Student: One isoleucine stands out at this site, offering a binder both its side chain and its backbone. The target is an aldose epimerase from Hyphomicrobiales, and the design is a 78-residue minibinder.

Target sequence: MSRITLSAHGYELAVNPDYGANLTALGWRRRDGRLIDILRGCDDTALIPGEPSPVGCFPMAPFANRIDGGSFSHAGRDYALPINRPQDGCAIHGFSRFAAFEILSQGEGAISLLHRHRGDVFAYDLVQDIVIDAQGLALRLAVTNRGAAMPFGIGLHPFFLLEAGARLRFQATRRSQSDERYLPLRFVPAQTAPDLGAGIALADVAGFDAHYSGWEPRLVELERPGAGLSIRVRGEEAFSNLHLYVGQDRDFVCIEPVSHVPDAHNRSDLAQHGKLAVLEHGEILAGTMRMSVSAMNGLNSNGF

Starting binder: MEKEIEINYKDEKIIIKLSSPVNIIELEDGTKYLAIIKKKRGFRILLYKEDKNGKFIPIAKIIDIDGDKVISQKPLKQ

Predicted structure:
Amino acid sequence: MSRITLSAHGYELAVNPDYGANLTALGWRRRDGRLIDILRGCDDTALIPGEPSPVGCFPMAPFANRIDGGSFSHAGRDYALPINRPQDGCAIHGFSRFAAFEILSQGEGAISLLHRHRGDVFAYDLVQDIVIDAQGLALRLAVTNRGAAMPFGIGLHPFFLLEAGARLRFQATRRSQSDERYLPLRFVPAQTAPDLGAGIALADVAGFDAHYSGWEPRLVELERPGAGLSIRVRGEEAFSNLHLYVGQDRDFVCIEPVSHVPDAHNRSDLAQHGKLAVLEHGEILAGTMRMSVSAMNGLNSNGF
Amino acid sequence: MEKEIEINYKDEKIIIKLSSPVNIIELEDGTKYLAIIKKKRGFRILLYKEDKNGKFIPIAKIIDIDGDKVISQKPLKQ
Repeated sequence: MSRITLSAHGYELAVNPDYGANLTALGWRRRDGRLIDILRGCDDTALIPGEPSPVGCFPMAPFANRIDGGSFSHAGRDYALPINRPQDGCAIHGFSRFAAFEILSQGEGAISLLHRHRGDVFAYDLVQDIVIDAQGLALRLAVTNRGAAMPFGIGLHPFFLLEAGARLRFQATRRSQSDERYLPLRFVPAQTAPDLGAGIALADVAGFDAHYSGWEPRLVELERPGAGLSIRVRGEEAFSNLHLYVGQDRDFVCIEPVSHVPDAHNRSDLAQHGKLAVLEHGEILAGTMRMSVSAMNGLNSNGF
Repeated sequence: MEKEIEINYKDEKIIIKLSSPVNIIELEDGTKYLAIIKKKRGFRILLYKEDKNGKFIPIAKIIDIDGDKVISQKPLKQ
């Protein structure tokens, strides 16, 4: 398995097509020449086929997060998926995360990657486009249904590095409260303590896990004063929802643009917070995550 | 008091604790089952068996239970 590197506009990115088109590195070069890591990263030797590895970002299709019991009903029929998180009794994060992707095209600062999935329950093509331009980094997922009509969802799972004092700013109307298996019990006002979007220190909320609906504007700002930088993350198209997880060791936060709530396949009562898209054969669901990095100290900026 | 149910799947007896939503059951020969309780209009239990590659593959669902006895079950296929 060999990674591909892209460098443009101060960003340095590595992606491994053979390992789920996962990002294995993302750095940003300050004007003083220092390369600062933005996402968690690893080299190719840390990648174990079919198993989670310490990557910086992975795509999720044809669903994001958990399906309770790996099973659901649709249009009067029952479906069951293999369980890949037996500890929680769930299927999680779809089938593209560890799959080999074909390279469709590659240019300066851009690459297009394709996964063709053909299973008994789902059949789909997933394209991940990665583009670095003057506005920053864009990752776009487009899933096309190649089988019978089915409920689809997509998401991206970036792991943003933290230092002491790191904090988030964002707006949302509701957030989930979940059980010990990370399945949603209910949605409550988003500012219910702890109010992560109001800029509390992330180090104080290790292990926090919540799904946000009514994410408007679809922007999260991650401030990393210890690194002297700020990161803006935007969701576009189908990425209407935000899922947040703060690592137990306070070393990263996952800021996940996603299209639906966890366990949406079984929770029609939560549809107002983010439902799956039923795709007919040939129909497409697409979402874009954009991110940009800037220095927090404006007087040190060359664009001052 | 913990309630249990015995499921007979082919030649094997599988004991499931109804108080736990997730059961991992290992038999003496190393065979592993995973039972997931999805409480919807009574009990529904999803049964999975570990294959040779360590993946849990769906095998059956238990639709009806009367006390500690299974009333009906169906194959559950991926």

Tutor: That is target I83. Binder F56 pairs with its backbone, while binder L34, I36 and Y48 pack against it. Elsewhere, binder K38 hydrogen-bonds to the backbone of target D68 and S71, and binder K61 forms a salt bridge with target D78. All structures and binding outcomes here are computed, not measured.

Student: Binder I36 touches target G69, I83 and G89, and binder F56 also rests on target P86. Gain, loss or no change from I36V/F56Y?

Tutor: A predicted gain, so this becomes the parent sequence, on which further mutants are built. V36 keeps both glycine contacts but lets go of I83, and Y56 does what phenylalanine did. The contacts don't explain the gain, and neither replacement can take sole credit.

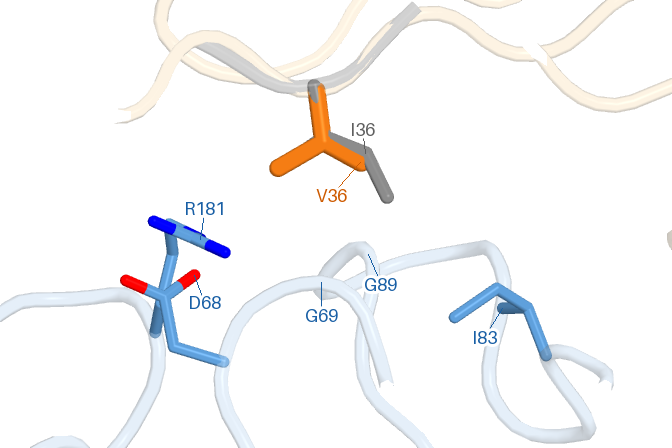
Binder I36V near target G69, I83 and G89, with the old side chain gray, the new one orange and target residues blue. These views use one predicted model apiece and draw its polar contacts as dashes; a bond that most other predictions lack is treated as absent in the text.

Student: Binder L34 lies against target I83 and P86, and binder L76, in a loop, against target A80. Would it bind better or worse after L34Y/L76F?

Tutor: Far worse, by prediction, with no reliable bound arrangement. The rings may be too bulky where leucines fit, though either could be responsible.

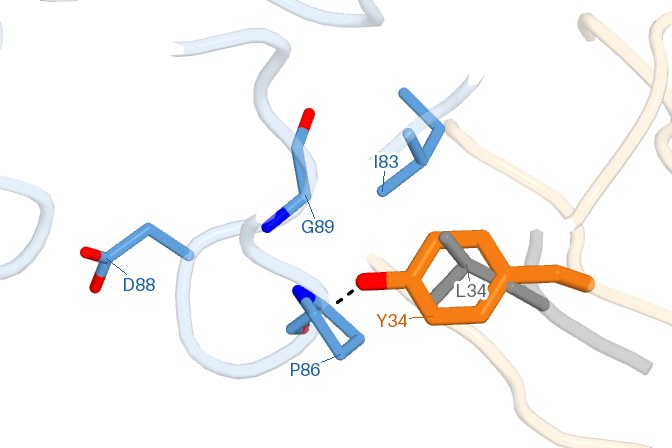
Binder L34Y beside target I83, P86 and G89.

Student: Binder L46 reaches from a strand to target G69. Answer with up, down or flat: how does L46V affect binding?

Tutor: Down sharply in the prediction, and the binder's placement becomes uncertain. Valine is shorter and branches nearer the backbone, so it may leave a gap or disturb the binder's own packing.

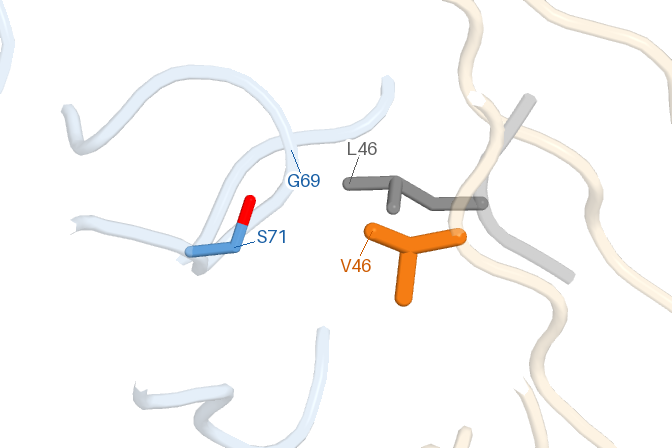
Binder L46V near target G69 and S71.

Student: Binder V36 sits against target G69 and G89. Up, down or flat: binding after V36K?

Tutor: Predicted to go far down, with no convincing complex. Glycines let a partner come close, probably leaving little room for a long side chain or for water around its charge.

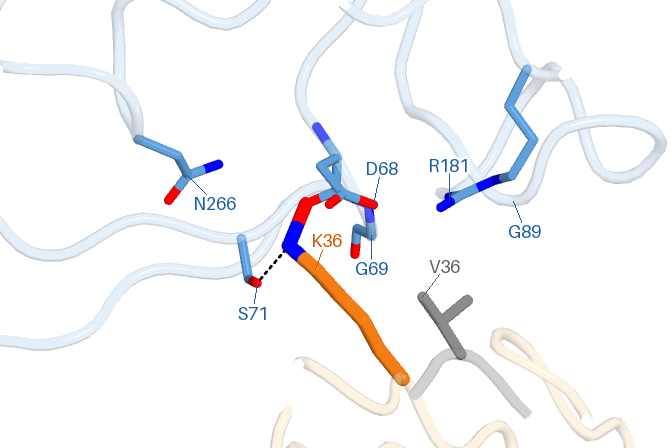
Binder V36K with target D68, G69, G89 and R181.

Student: Binder K55, on the strand that pairs with the target, only grazes target I83. Is K55R an upgrade?

Tutor: No, more of a predicted sidegrade, and it isn't kept. Arginine, also long and positive, makes just as little contact. Binder K77 gains a backbone hydrogen bond with target A80 but approaches the like charge of target R77, effects that might cancel.

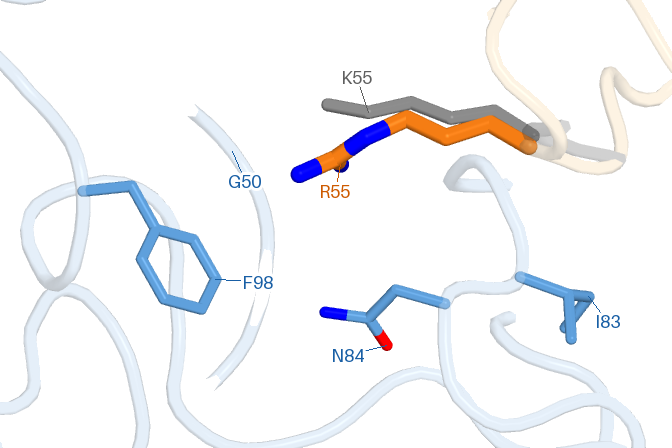
Binder K55R near target I83 and N84.

Student: Binder V36 covers the target glycines, while binder Y56 pairs with target I83 and touches P86. Rate V36K/Y56H as positive, negative or null for affinity.

Tutor: Strongly negative, as modelled, with no dependable placement. V36K alone already does that, so this says little about histidine.

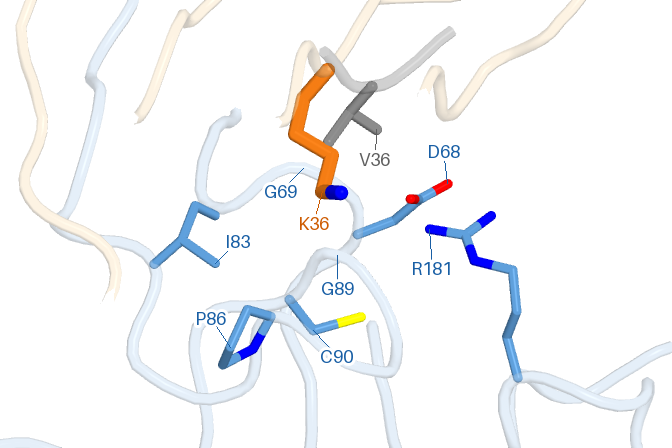
Binder V36K among target G69, I83, P86 and G89.

Student: Back to binder K55 and its faint touch on target I83. Gain, loss or no change from K55L?

Tutor: A computed gain, and L55 joins the parent sequence. Leucine settles against target P82 and N84. A medium-sized nonpolar side chain seems to use a surface that lysine and arginine leave uncovered.

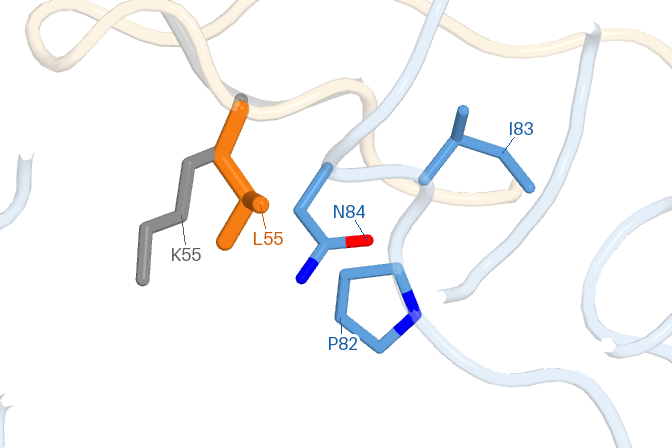
Binder K55L beside target P82, I83 and N84.

Student: Binder A60 and S72 are strand residues without lasting target contacts. Would binding be better or worse after A60L/S72K?

Tutor: Better, the prediction says, and both enter the parent sequence. Neither new residue holds on to the target, so contacts offer no explanation. An effect on the binder's own sheet is possible, from either replacement.

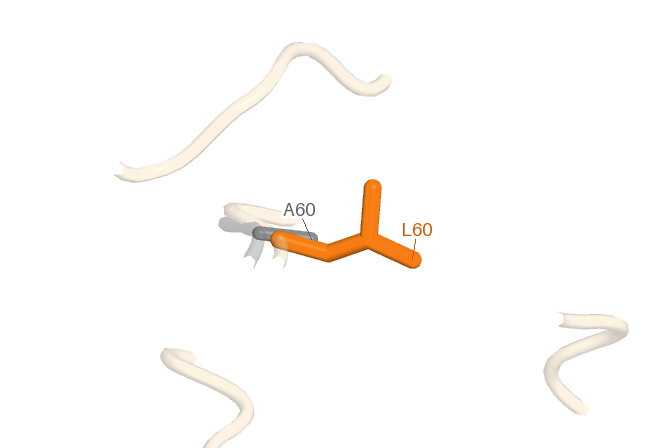
Binder A60L, with no target residue near enough to draw.

Student: In this parent sequence, binder L55 touches target N84, and binder loop residue K77 skims target A80. Up, down or flat: what does L55F/K77M do to binding?

Tutor: Down by a large predicted margin. F55 still touches N84 and M77 still skims A80, while binder Q78 loses target P82. That small change hardly accounts for the drop, and the replacements can't be judged separately.

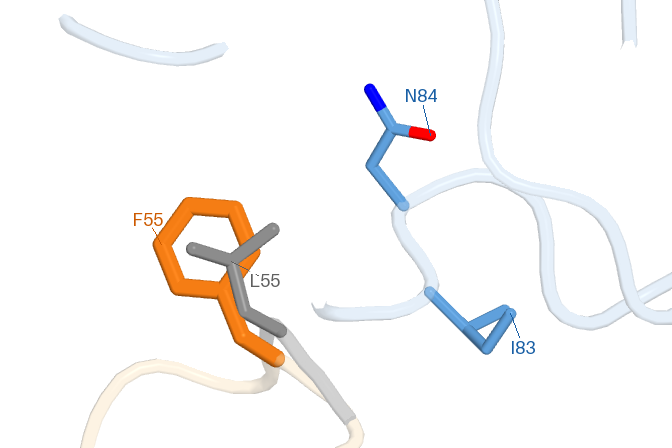
Binder L55F next to target I83 and N84.

Student: Binder I63 lies farther along the pairing strand, with no consistent target contact. Up, down or flat after I63K?

Tutor: Predicted binding goes down. K63 has no steady contact either, but binder L76 and Q78 lose target A80 and P82. Perhaps isoleucine helps position the binder's tail.

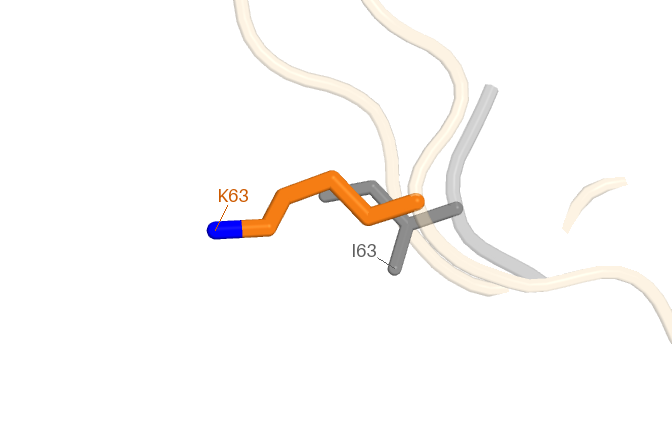
Binder I63K, with no target residue in drawing range.

Student: Binder Y48 hydrogen-bonds to the backbone of target G69 and leans on target I83. Is Y48D an upgrade?

Tutor: No, a predicted downgrade. D48 loses the hydrogen bond and scarcely reaches I83, and the same tail contacts disappear. Aspartate is probably too short to do either of tyrosine's jobs.

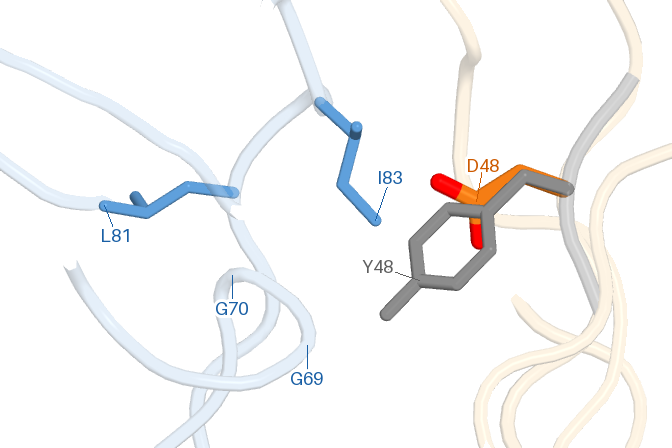
Binder Y48D near target G69, L81 and I83.

Student: Binder Y56 pairs with the backbone of target I83 and now packs against both I83 and P86. Is Y56E positive, negative or null for affinity?

Tutor: Most likely negative, with a large predicted loss and no trustworthy bound structure. Glutamate has the same backbone groups, so the likely trouble is trading a ring for a charge on a nonpolar patch.

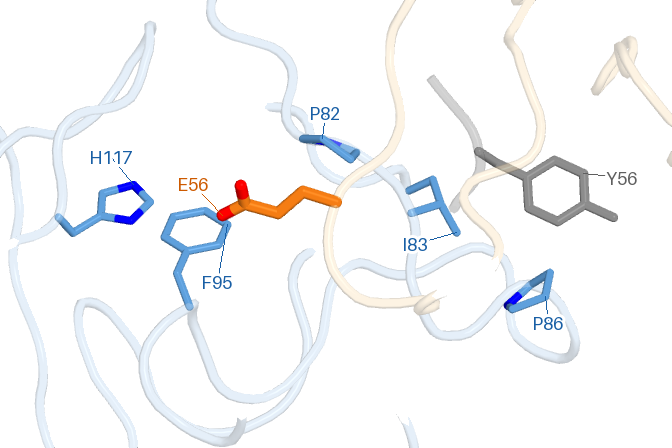
Binder Y56E laid onto the parent sequence's pose, near target P82, I83 and P86.

Student: Binder L34 contacts that same target pair, I83 and P86. Gain, loss or no change from L34M?

Tutor: A modelled loss. Methionine keeps both contacts, and binder R44 gains a salt bridge with target D78. However, binder I24, V36 and L76 lose target P86, G89 and A80, respectively. Leucine's compact, branched shape may seat the whole sheet better.

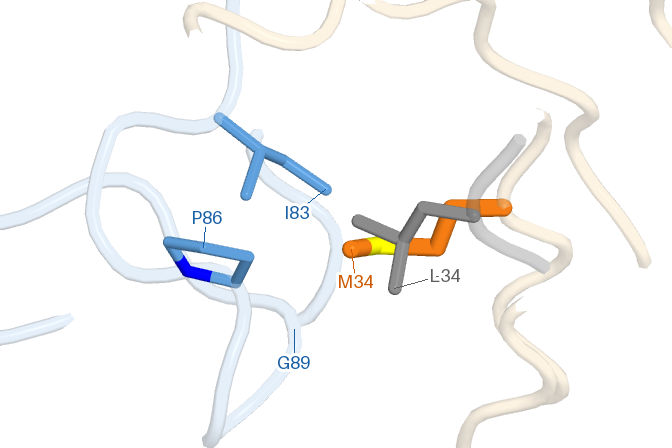
Binder L34M with target I83, P86 and G89.

Student: Binder I24 touches target P86, which binder Y56 covers along with target I83. Better or worse after I24H/Y56K?

Tutor: Much worse, as computed. Yet H24 still touches P86 and adds a hydrogen bond to its backbone, and K56 retains tyrosine's contacts. The contacts alone don't explain it. Burying polar groups may be costly at either position.

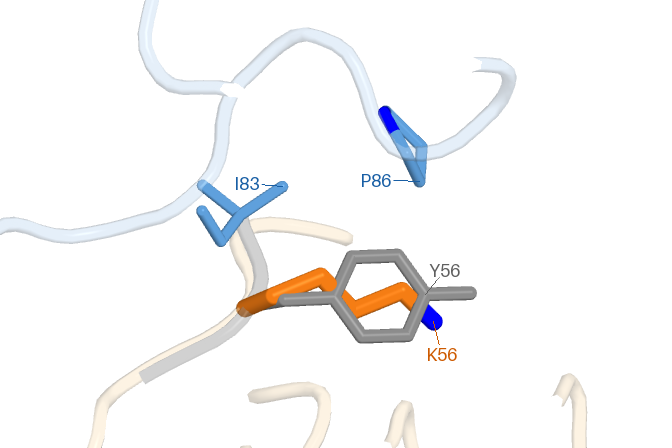
Binder Y56K beside target I83 and P86.

Student: Binder Y48 bridges target G69 and I83, whereas binder I63 has no regular target partner. Up, down or flat: how does Y48S/I63K affect binding?

Tutor: Down, by prediction. S48 loses the G69 bond and only brushes I83. Binder L46 picks up target A80, but the tail releases A80 and P82. Serine seems too short, like aspartate, although I63K is unfavorable by itself.

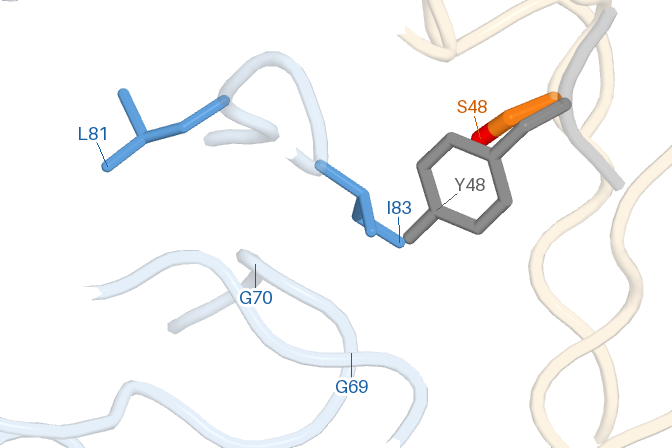
Binder Y48S near target G69, L81 and I83.

Student: Neither D51 nor I63 in the binder's strands keeps a target contact. Up, down or flat: binding after D51N/I63K?

Tutor: Expected to go down. Neither new residue engages the target steadily, and binder Q78 loses target P82. This resembles I63K alone, so the effect of D51N is unclear.

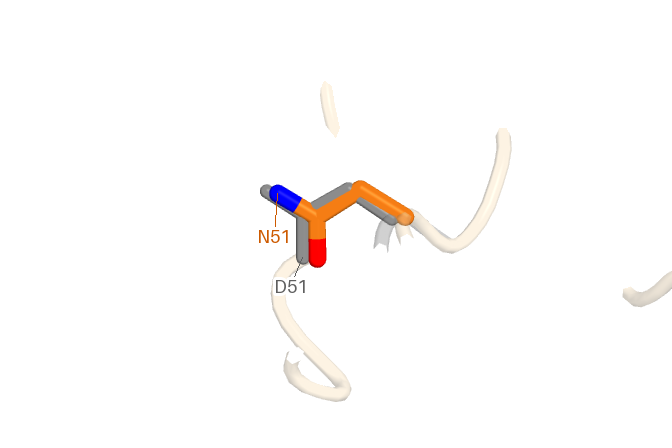
Binder D51N, with no target residue close enough to show.

Student: Which design comes out best overall?

Tutor: The one carrying I36V/K55L/F56Y/A60L/S72K. It is predicted to bind far better than the start, and its modelled interface is confident.

Final binder: MEKEIEINYKDEKIIIKLSSPVNIIELEDGTKYLAVIKKKRGFRILLYKEDKNGLYIPILKIIDIDGDKVIKQKPLKQ

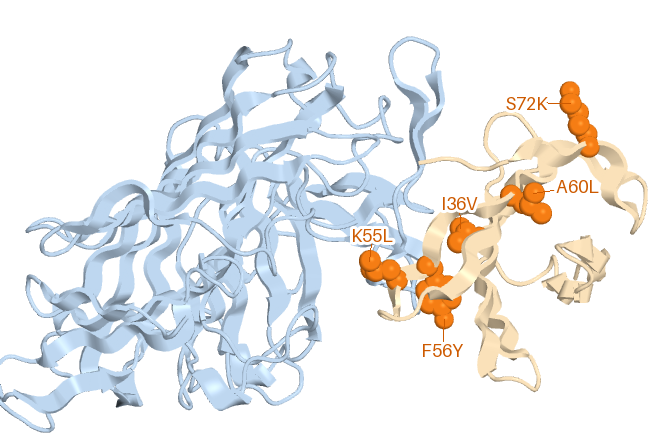
The whole final complex, with the target pale blue, the binder pale orange and side chains that differ from the start as orange spheres.

Student: What does this target want from a binder?

Tutor: The predictions favor a strand paired with target I83, with nonpolar cover over I83 and P86. On the binder, that means an aromatic ring at 56, leucine at 34 and, less certainly, isoleucine at 24. They also favor a small nonpolar residue at 36 against the target glycines, tyrosine at 48 to reach target G69, and leucine at 55 beside target N84. Binder K38 and K61 supply polar contacts, though no mutant tests them.

The predictions disfavor lysine at binder position 36, glutamate at 56, methionine at 34, and shorter side chains at 46 or 48. Added rings at 34, 55 and 76 are suspect, but appear only in paired replacements. They also favor keeping isoleucine over lysine at 63, even though it makes no steady contact with the target.